Design review of a minibinder against a Bacteroidota 3'-5' exonuclease

The target was a 3'-5' exonuclease from unclassified Bacteroidota.

Target sequence: MNNSYQSKITKEEIAELPLTKFNEEIIVIDNKKKLEAIIADLKKERILGFDTETRPAFKKGRTNKVALLQLSSEHKAYLFRLNKIGLPDSLKEILSDDKTLKIGIAIRDDIKILQKLNKFEANSFVELQQFVKQFNIENNGMKKLAGIVLKSKISKAQQLSNWENETLTEAQLNYAATDAWICYKIYKKLSAI

Starting binder sequence: DEEARRQRREFEAAALQYFKQMAETDDPDYKEYIRENLEILAEVLGKASVEELEIYVRRVAAQ

Co-folded model of the target and the binder:
């Protein structure tokens, strides 16, 4: 009996897996000085992991503006501080570029909150929650997908942290880079089969 | 360190706020949203359950 991937994974199984995080170059963009060079580098990529972070409001009916956009390749994670630079036209070109895949989890809400900053047509986004179904994977949360596909666990410790801090902590940077990079890795792994 | 203690106090306060809102709302979608966030807060504050978290944060607030 041959099985490519588990359909589901338990919290107890995940607990036994090795912790993983992004360990390579993290590039934080909090001003527009180097934006052109960064966009030129990103345009060389065909596949980018994608995620966003927003400061939690902790109050019914209140939603803060998106504070961070993460785009990750295999070896670089680009963290755009949108609360400091907005969504510049050159950056939204990446989000509209149909030649570059943007891979994420639960991306509809991420796209909507980005569009509140600057309107764009979202092109070539891949929703992992749908993409994994063709591999008989029934779980759809990021921790569970990392466990099933990558045999790894990831931390959620910074998820509810303040993404509007003047300077993001090392823990926040590692968390945000890891989330985008994990989406990239899951897609690459599944697609190589 | 001071950053970690500040973050911990913020999470404790957020949890207490959510428990108060849970008691005040009849909206089932908002209750589910609160429950999910309380589960994250229980994990980051080292509590085995949302129920243990509530006992803890109410005790902290009474001090």
């Amino acid at each position: 009996m041959n099985n490519s991937y588990q359909s589901k994974i338990t919290k107890e199984e995940i607990a036994e897996l090795p912790l993983t995080k992004f360990n390579e170059e993290i590039i934080v963009i909090d001003n527009k000085k180097k934006l052109e060079a960064i966009i030129a580098d990103l345009k060389k990529e065909r596949i980018l992991g994608f995620d966003t972070e927003t400061r939690p409001a902790f109050k019914k009916g209140r939603t803060n503006k998106v504070a961070l956009l993460q785009l990750s390749s295999e070896h670089k994670a680009y963290l755009f501080r949108l609360n400091k630079i907005g969504l510049p036209d050159s950056l939204k070109e990446i989000l509209s570029d149909d030649k570059t895949l943007k891979i994420g989890i639960a991306i509809r809400d991420d796209i909507k909150i980005l569009q509140k900053l600057n309107k764009f047509e979202a092109n070539s986004f891949v929703e992992l929650q749908q993409f994994v179904k063709q591999f008989n994977i029934e779980n759809n949360g990021m921790k569970k997908l990392a466990g099933i596909v990558l045999k790894s666990k990831i931390s959620k410790a910074q998820q509810l942290s303040n993404w509007e801090n003047e300077t993001l902590t090392e823990a926040q940077l590692n968390y945000a880079a890891t989330d985008a990079w994990i989406c990239y890795k899951i897609y690459k792994k599944l697609s190589a089969i | 360190d001071e950053e970690a203690r500040r973050q911990r106090r913020e999470f404790e306060a957020a949890a207490l706020q959510y428990f108060k809102q849970m008691a005040e709302t009849d909206d089932p979608d908002y209750k589910e949203y609160i429950r999910e966030n309380l589960e994250i807060l229980a994990e980051v504050l080292g509590k085995a359950s949302v129920e243990e978290l509530e006992i803890y944060v109410r005790r902290v607030a009474a001090q």

All structures and outcomes described here were computed, and none was confirmed by experiment.

In step 1, with E3D, Y18E and E43A included, the binder was predicted to fall far short of the starting design, and it could no longer be placed reliably on the target. Binder Y18 had rested against target F58, and binder E43 had formed a salt bridge with target K143. Losing that ring and that charge probably mattered more than shortening binder E3, which had only grazed target T169.

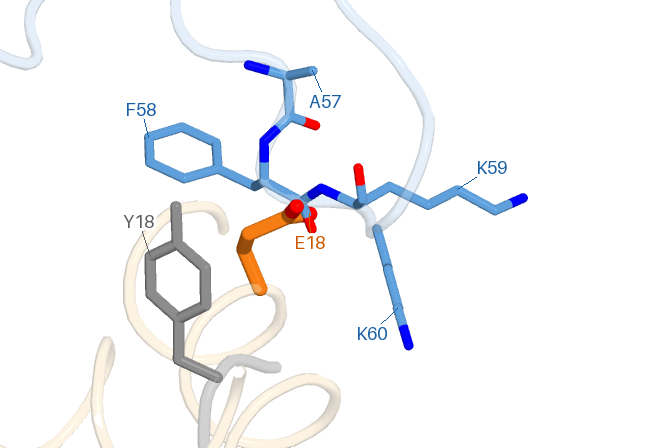
Y18E is overlaid on the earlier pose near target F58 and K60, with the old side chain gray, the new one orange and target residues blue. In every panel, a dashed line is a polar contact in that particular model; the text follows the consensus of the predictions, so the two can differ.

Applied to the starting binder in step 2, Q17R, Q21E and L41A were predicted to be highly detrimental to binding, and left the pose uncertain. Binder Q21 had hydrogen-bonded to the backbone of target F58, with binder Q17 at the edge of the same residue. Binder L41 had lain against target L160, which a short alanine would probably cover poorly.

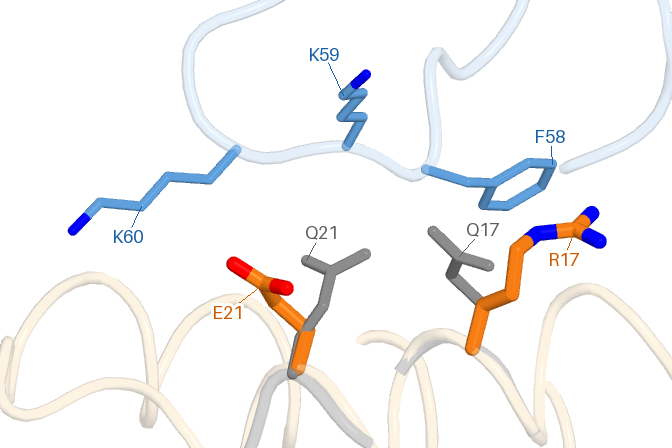
Q21E and Q17R are overlaid on the earlier pose beside target F58, K59 and K60.

When Q21E, Y30E and I55V were made in step 3, predicted recognition of the target deteriorated. Binder Q21 and Y30 had bonded to the target backbone at F58 and K60 respectively, while binder I55 had no lasting contact. Disturbing the hold on that loop was a plausible cause, though no dependable pose emerged to confirm it.

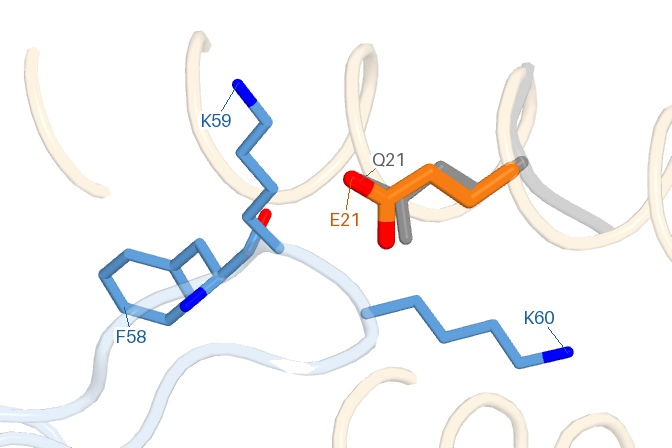
Q21E is superimposed on the earlier pose with target F58, K59 and K60.

With Y18L, N37T and E43Q in step 4, the target was expected to be held more weakly, and the binder's placement was again unclear. The mutations replaced the ring against target F58, altered a neighbor of target L160 and neutralized the partner of target K143. Glutamine is about the size of glutamate but cannot form a salt bridge.

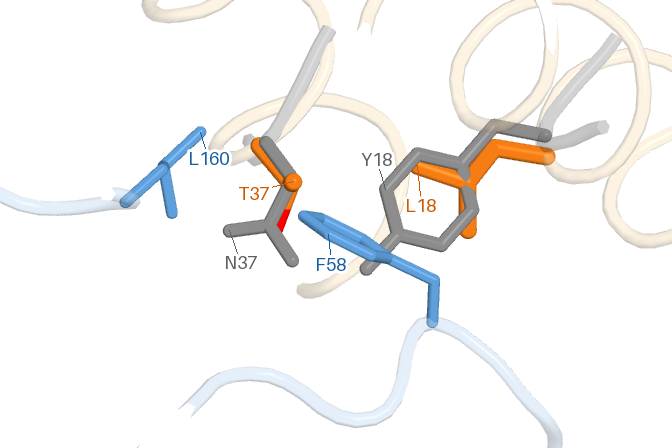
N37T and Y18L are shown with target F58 and L160.

For binding to the target, Y33W, N37M and V44A in step 5 were computed to be highly beneficial. Binder M37 lay against target L160 as asparagine had, and its flexible, nonpolar side chain plausibly suited the leucine better. Binder A44 kept the contact with target A157, and binder W33, like the tyrosine before it, had no steady partner. Nearby, binder I40 reached target Q159, and binder E43 added hydrogen bonds to target S155 and the backbone of K156. The smaller alanine may have let the second helix settle closer, but no mutation could be credited alone. All three were carried forward in the new running best.

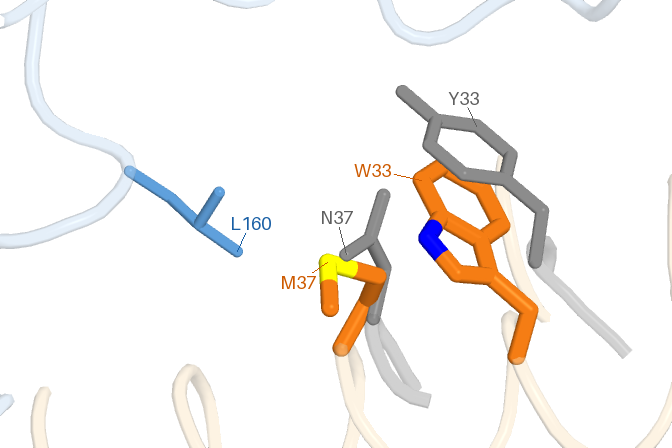
N37M and Y33W are shown with target L160.

Carrying A14V, Q17G and K20R, the complex in step 6 appeared less stable in the prediction than the running best. Binder V14 still met target F58, and binder R20 stayed off the interface. Binder F11 and Q21 gained packing, but binder Y18 came away from target F58 and binder E43 from target K156. Glycine, which favors helices poorly, may have loosened the first helix.

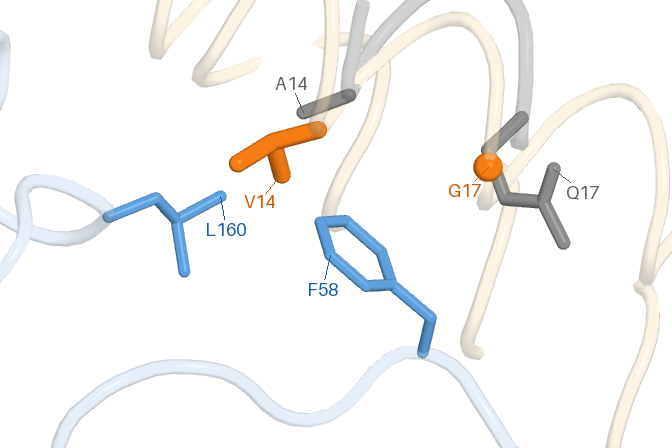
A14V and Q17G appear beside target F58 and L160.

In step 7, as long as Q17G, Y30E and V57I were included, the binder was predicted to underperform the running best. Binder Y30 had both leaned on target K60 and bonded to its backbone, whereas E30 only brushed it here. Binder G17 gave up a faint contact with target F58, and binder position 57 remained unengaged.

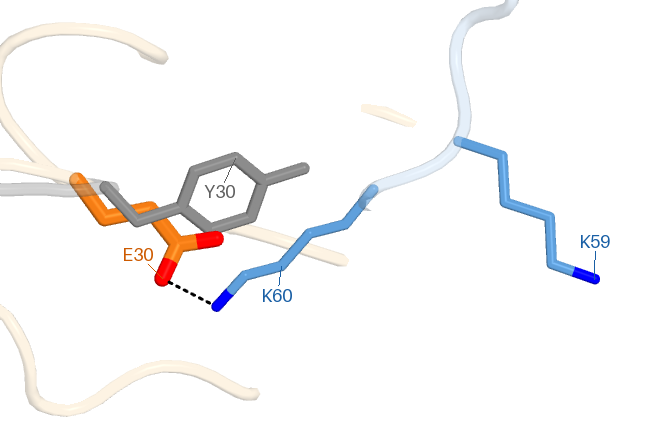
Y30E appears beside target K59 and K60.

Applied in step 8, A14V, Q17G and M22Y were predicted to be detrimental to binding. Binder V14 stayed against target F58, and binder Y22 found no partner. Binder Q21 lost its bond to the target F58 backbone, and binder E43 its packing against target K156. Q17G was common to steps 6 through 8, making it a suspect, although it was never tested alone.

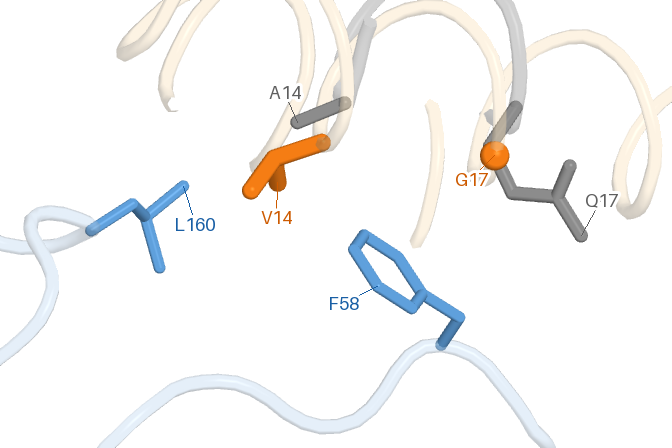
A14V and Q17G are drawn with target F58 and L160.

When Q17V, E39Q and I40H were made in step 9, predicted recognition continued essentially unaltered, and the running best was retained. The binder nevertheless sat differently. Its Q39 lacked the salt bridge that E39 had made with target K11, and its H40 only skimmed target F58, where I40 had covered target Q159 and L160. Binder V17 now met target L160, which may have compensated.

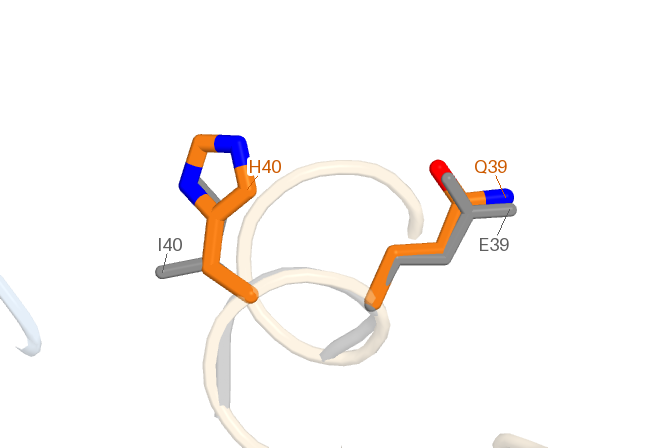
I40H and E39Q are shown with the old binder laid onto the new pose and no target residue near enough to draw.

With E3D, F11V and E43D in step 10, the target was expected to be held far more weakly, and no trustworthy pose was found. Binder F11 had rested on target S161, and binder E43 had engaged target K143, S155, K156 and A157. Aspartate kept the charge but may have been too short for that network, while valine offered much less surface than phenylalanine.

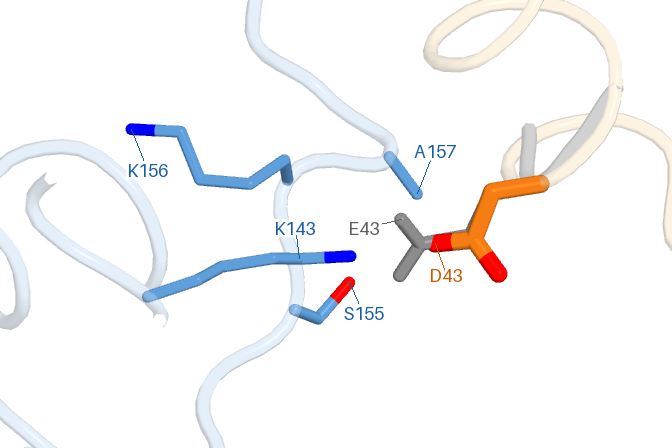
E43D is overlaid on the earlier pose among target K143, S155, K156 and A157.

For binding to the target, F11L, A14F and Y18V in step 11 were computed to be very harmful, leaving the binder without a settled position. The mutations removed rings facing target S161 and F58 and added one where alanine had fitted against F58. Crowding at binder position 14 and lost packing on either side were both plausible causes.

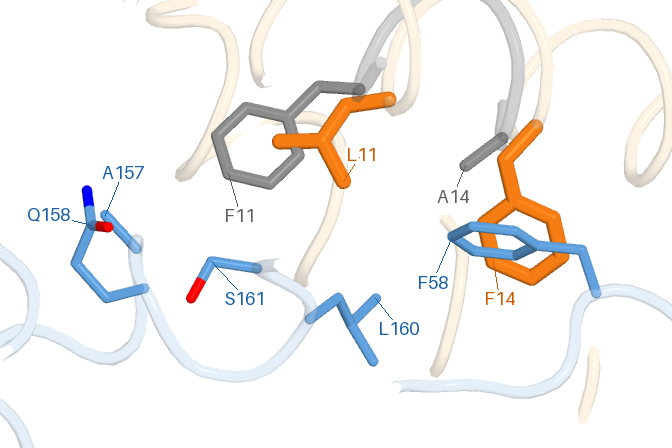
F11L and A14F are drawn with target F58, Q158, L160 and S161.

Carrying F11S, Y18M and I40L, the modelled complex in step 12 appeared less stable than the running best. Binder M18 and L40 kept their predecessors' packing partners, but the small, polar S11 lost target S161. Binder Q7, E39 and E43 also lost polar links to target Q158, K11 and S155 respectively. New packing by binder E3 and W33 apparently did not make up the difference.

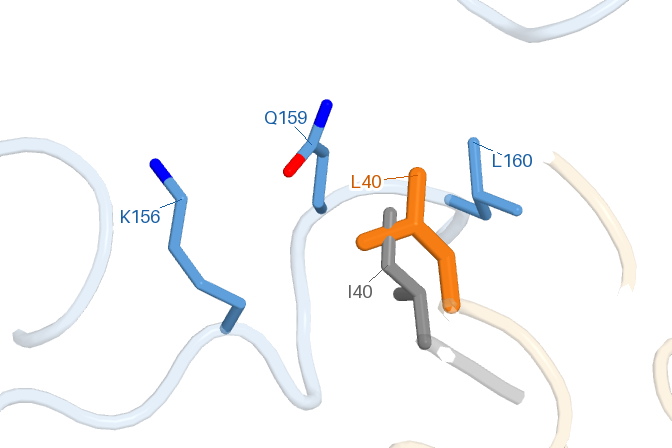
I40L is shown with target K156, Q159 and L160.

In step 13, with Q7I, E10Q and E43L included, the binder was predicted to trail the running best by a wide margin, and its pose was unresolved. Nonpolar side chains could reproduce neither the hydrogen bond from binder Q7 to target Q158 nor the polar network of binder E43. Binder E10 had only grazed target N162, so it seemed a less likely cause.

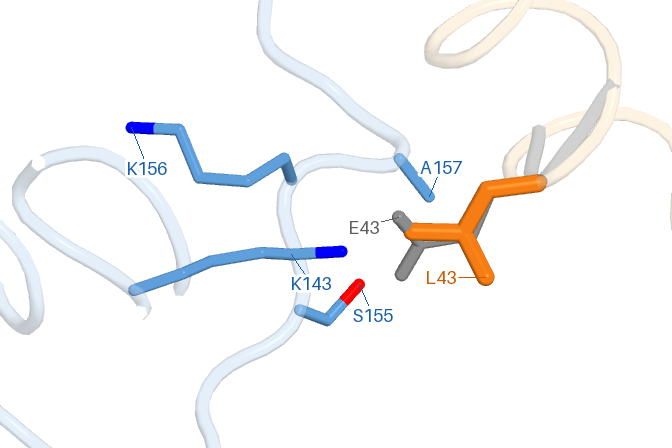
E43L is superimposed on the earlier pose with target K143, S155, K156 and A157.

Applied in step 14, Q7V, E10Q and Y30H were predicted to be severely detrimental to binding. The placement was unreliable even with binder E43 intact. Valine could not supply the side-chain hydrogen bond to target Q158, and histidine may have fitted target K60 less well than tyrosine.

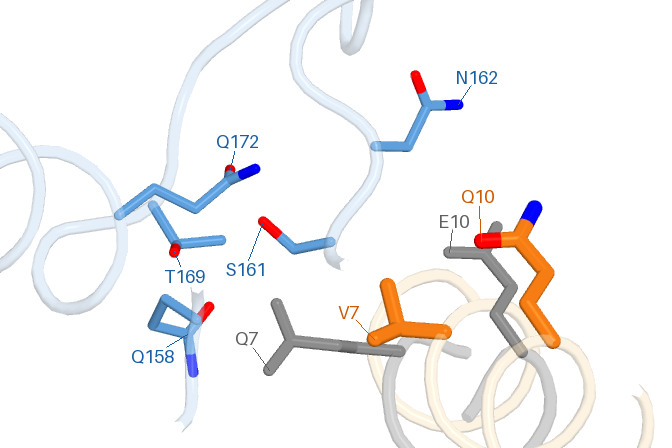
Q7V and E10Q appear near target Q158, S161 and N162.

When Q7N, Q21E and Y30E were made in step 15, predicted recognition deteriorated. Binder N7 kept the bond to target Q158, and binder E21 traded a backbone bond at target F58 for a salt bridge with target K59. However, binder E30 made only glancing contact with target K59 and K60, binder E39 lost target K11, and binder E43 no longer packed against target K156. These losses seemed to outweigh gains around target A57 and F58.

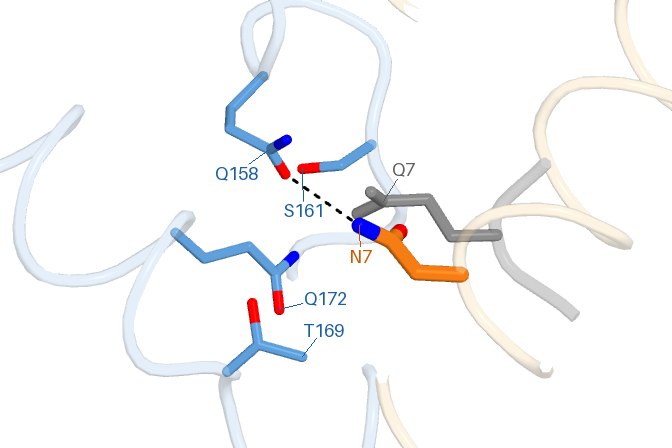
Q7N appears with target Q158, S161, T169 and Q172.

With A14V, Y30E and A42V in step 16, the target was expected to be held far more tightly. Binder V14 reached target P56 as well as F58, suggesting that a modestly larger nonpolar group filled that space well. Binder E30 this time kept tyrosine's packing and backbone bond at target K60, and binder V42 had no steady contact. Binder F11 gained packing against target Q158 and L160, as did binder Q17 against target F58, although binder Q21 lost its backbone bond and binder E39 its salt bridge. A14V and Y30E had each appeared in losing variants, so the benefit may have depended on the combination, and the contacts did not explain any role for A42V. All three were carried forward in the new running best.

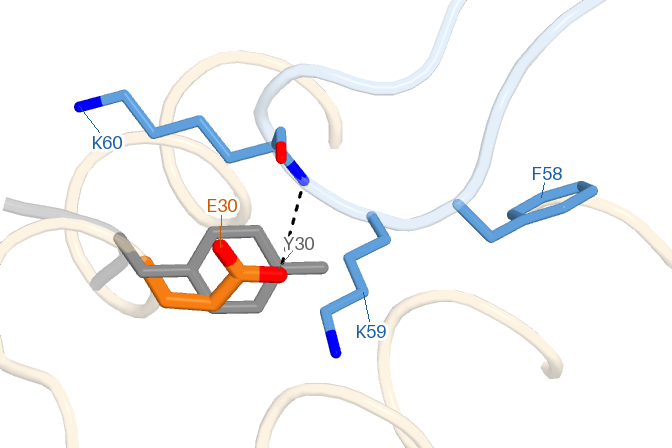
Y30E is drawn with target F58, K59 and K60.

For binding to the target, Q21H, W33Y and M37N in step 17 were computed to be harmful. Binder W33 had by now settled across target F58, K59 and K60, and tyrosine lost the F58 contact while bonding to the target A57 backbone. Binder H21 met target K59, and binder N37 still touched target L160. Reversing two mutations from step 5 probably cost useful nonpolar surface, though Q21H could also have contributed.

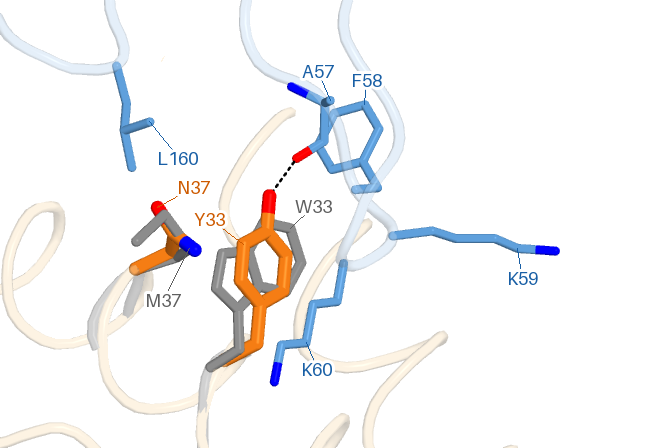
W33Y and M37N are shown with target A57, F58, K59, K60 and L160.

Carrying R6N, Q7N and Q17V, the modelled complex in step 18 appeared far less stable than the running best. Binder N7 left target Q158 for S161, N162, N165 and Q172, while binder position 6 remained marginal. Binder V17 only brushed target F58, and binder Y18 and W33 lost their packing there. New contacts, including a salt bridge from binder E10 to target R55, apparently could not replace that enclosure of F58.

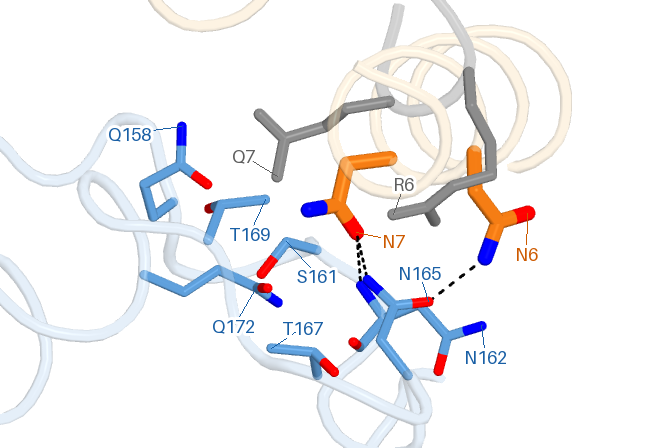
Q7N and R6N are drawn near target Q158, S161, N162, N165 and Q172.

The best design overall came from step 16. It carried A14V, Y30E, Y33W, N37M, A42V and V44A, had a confidently modelled interface, and was predicted to bind far better than the start.

Final binder sequence: DEEARRQRREFEAVALQYFKQMAETDDPDEKEWIREMLEILVEALGKASVEELEIYVRRVAAQ

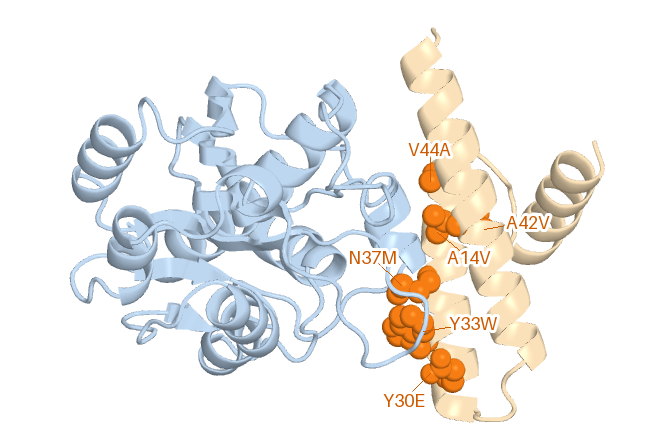
The whole final complex is shown with the target pale blue, the binder pale orange and side chains that differ from the start as orange spheres.

The predictions favored a binder that covered two hydrophobic loop residues of the target, F58 and L160, though mutations always came in groups and each preference remained an inference. Around target F58, the favored binder residues were a compact nonpolar V14, Q17 and the aromatic Y18 and W33. Around target L160, they were the hydrophobic F11, M37, I40 and L41, with a small A44 against target A157.

The favored polar anchors were binder E43, with the charge and length to engage target K143, S155 and K156, and binder Q7, whose amide bonded to target Q158. Binder position 30 could hold target K60 with tyrosine or glutamate, but glutamate came out ahead only alongside A14V and A42V. Every variant that replaced binder Q7, F11, Y18, Q21 or E43 fared worse, although Q21 had little contact in the final design. The predictions also argued against glycine at binder position 17, a bulky ring at position 14, and new polar contacts gained at the expense of packing around target F58.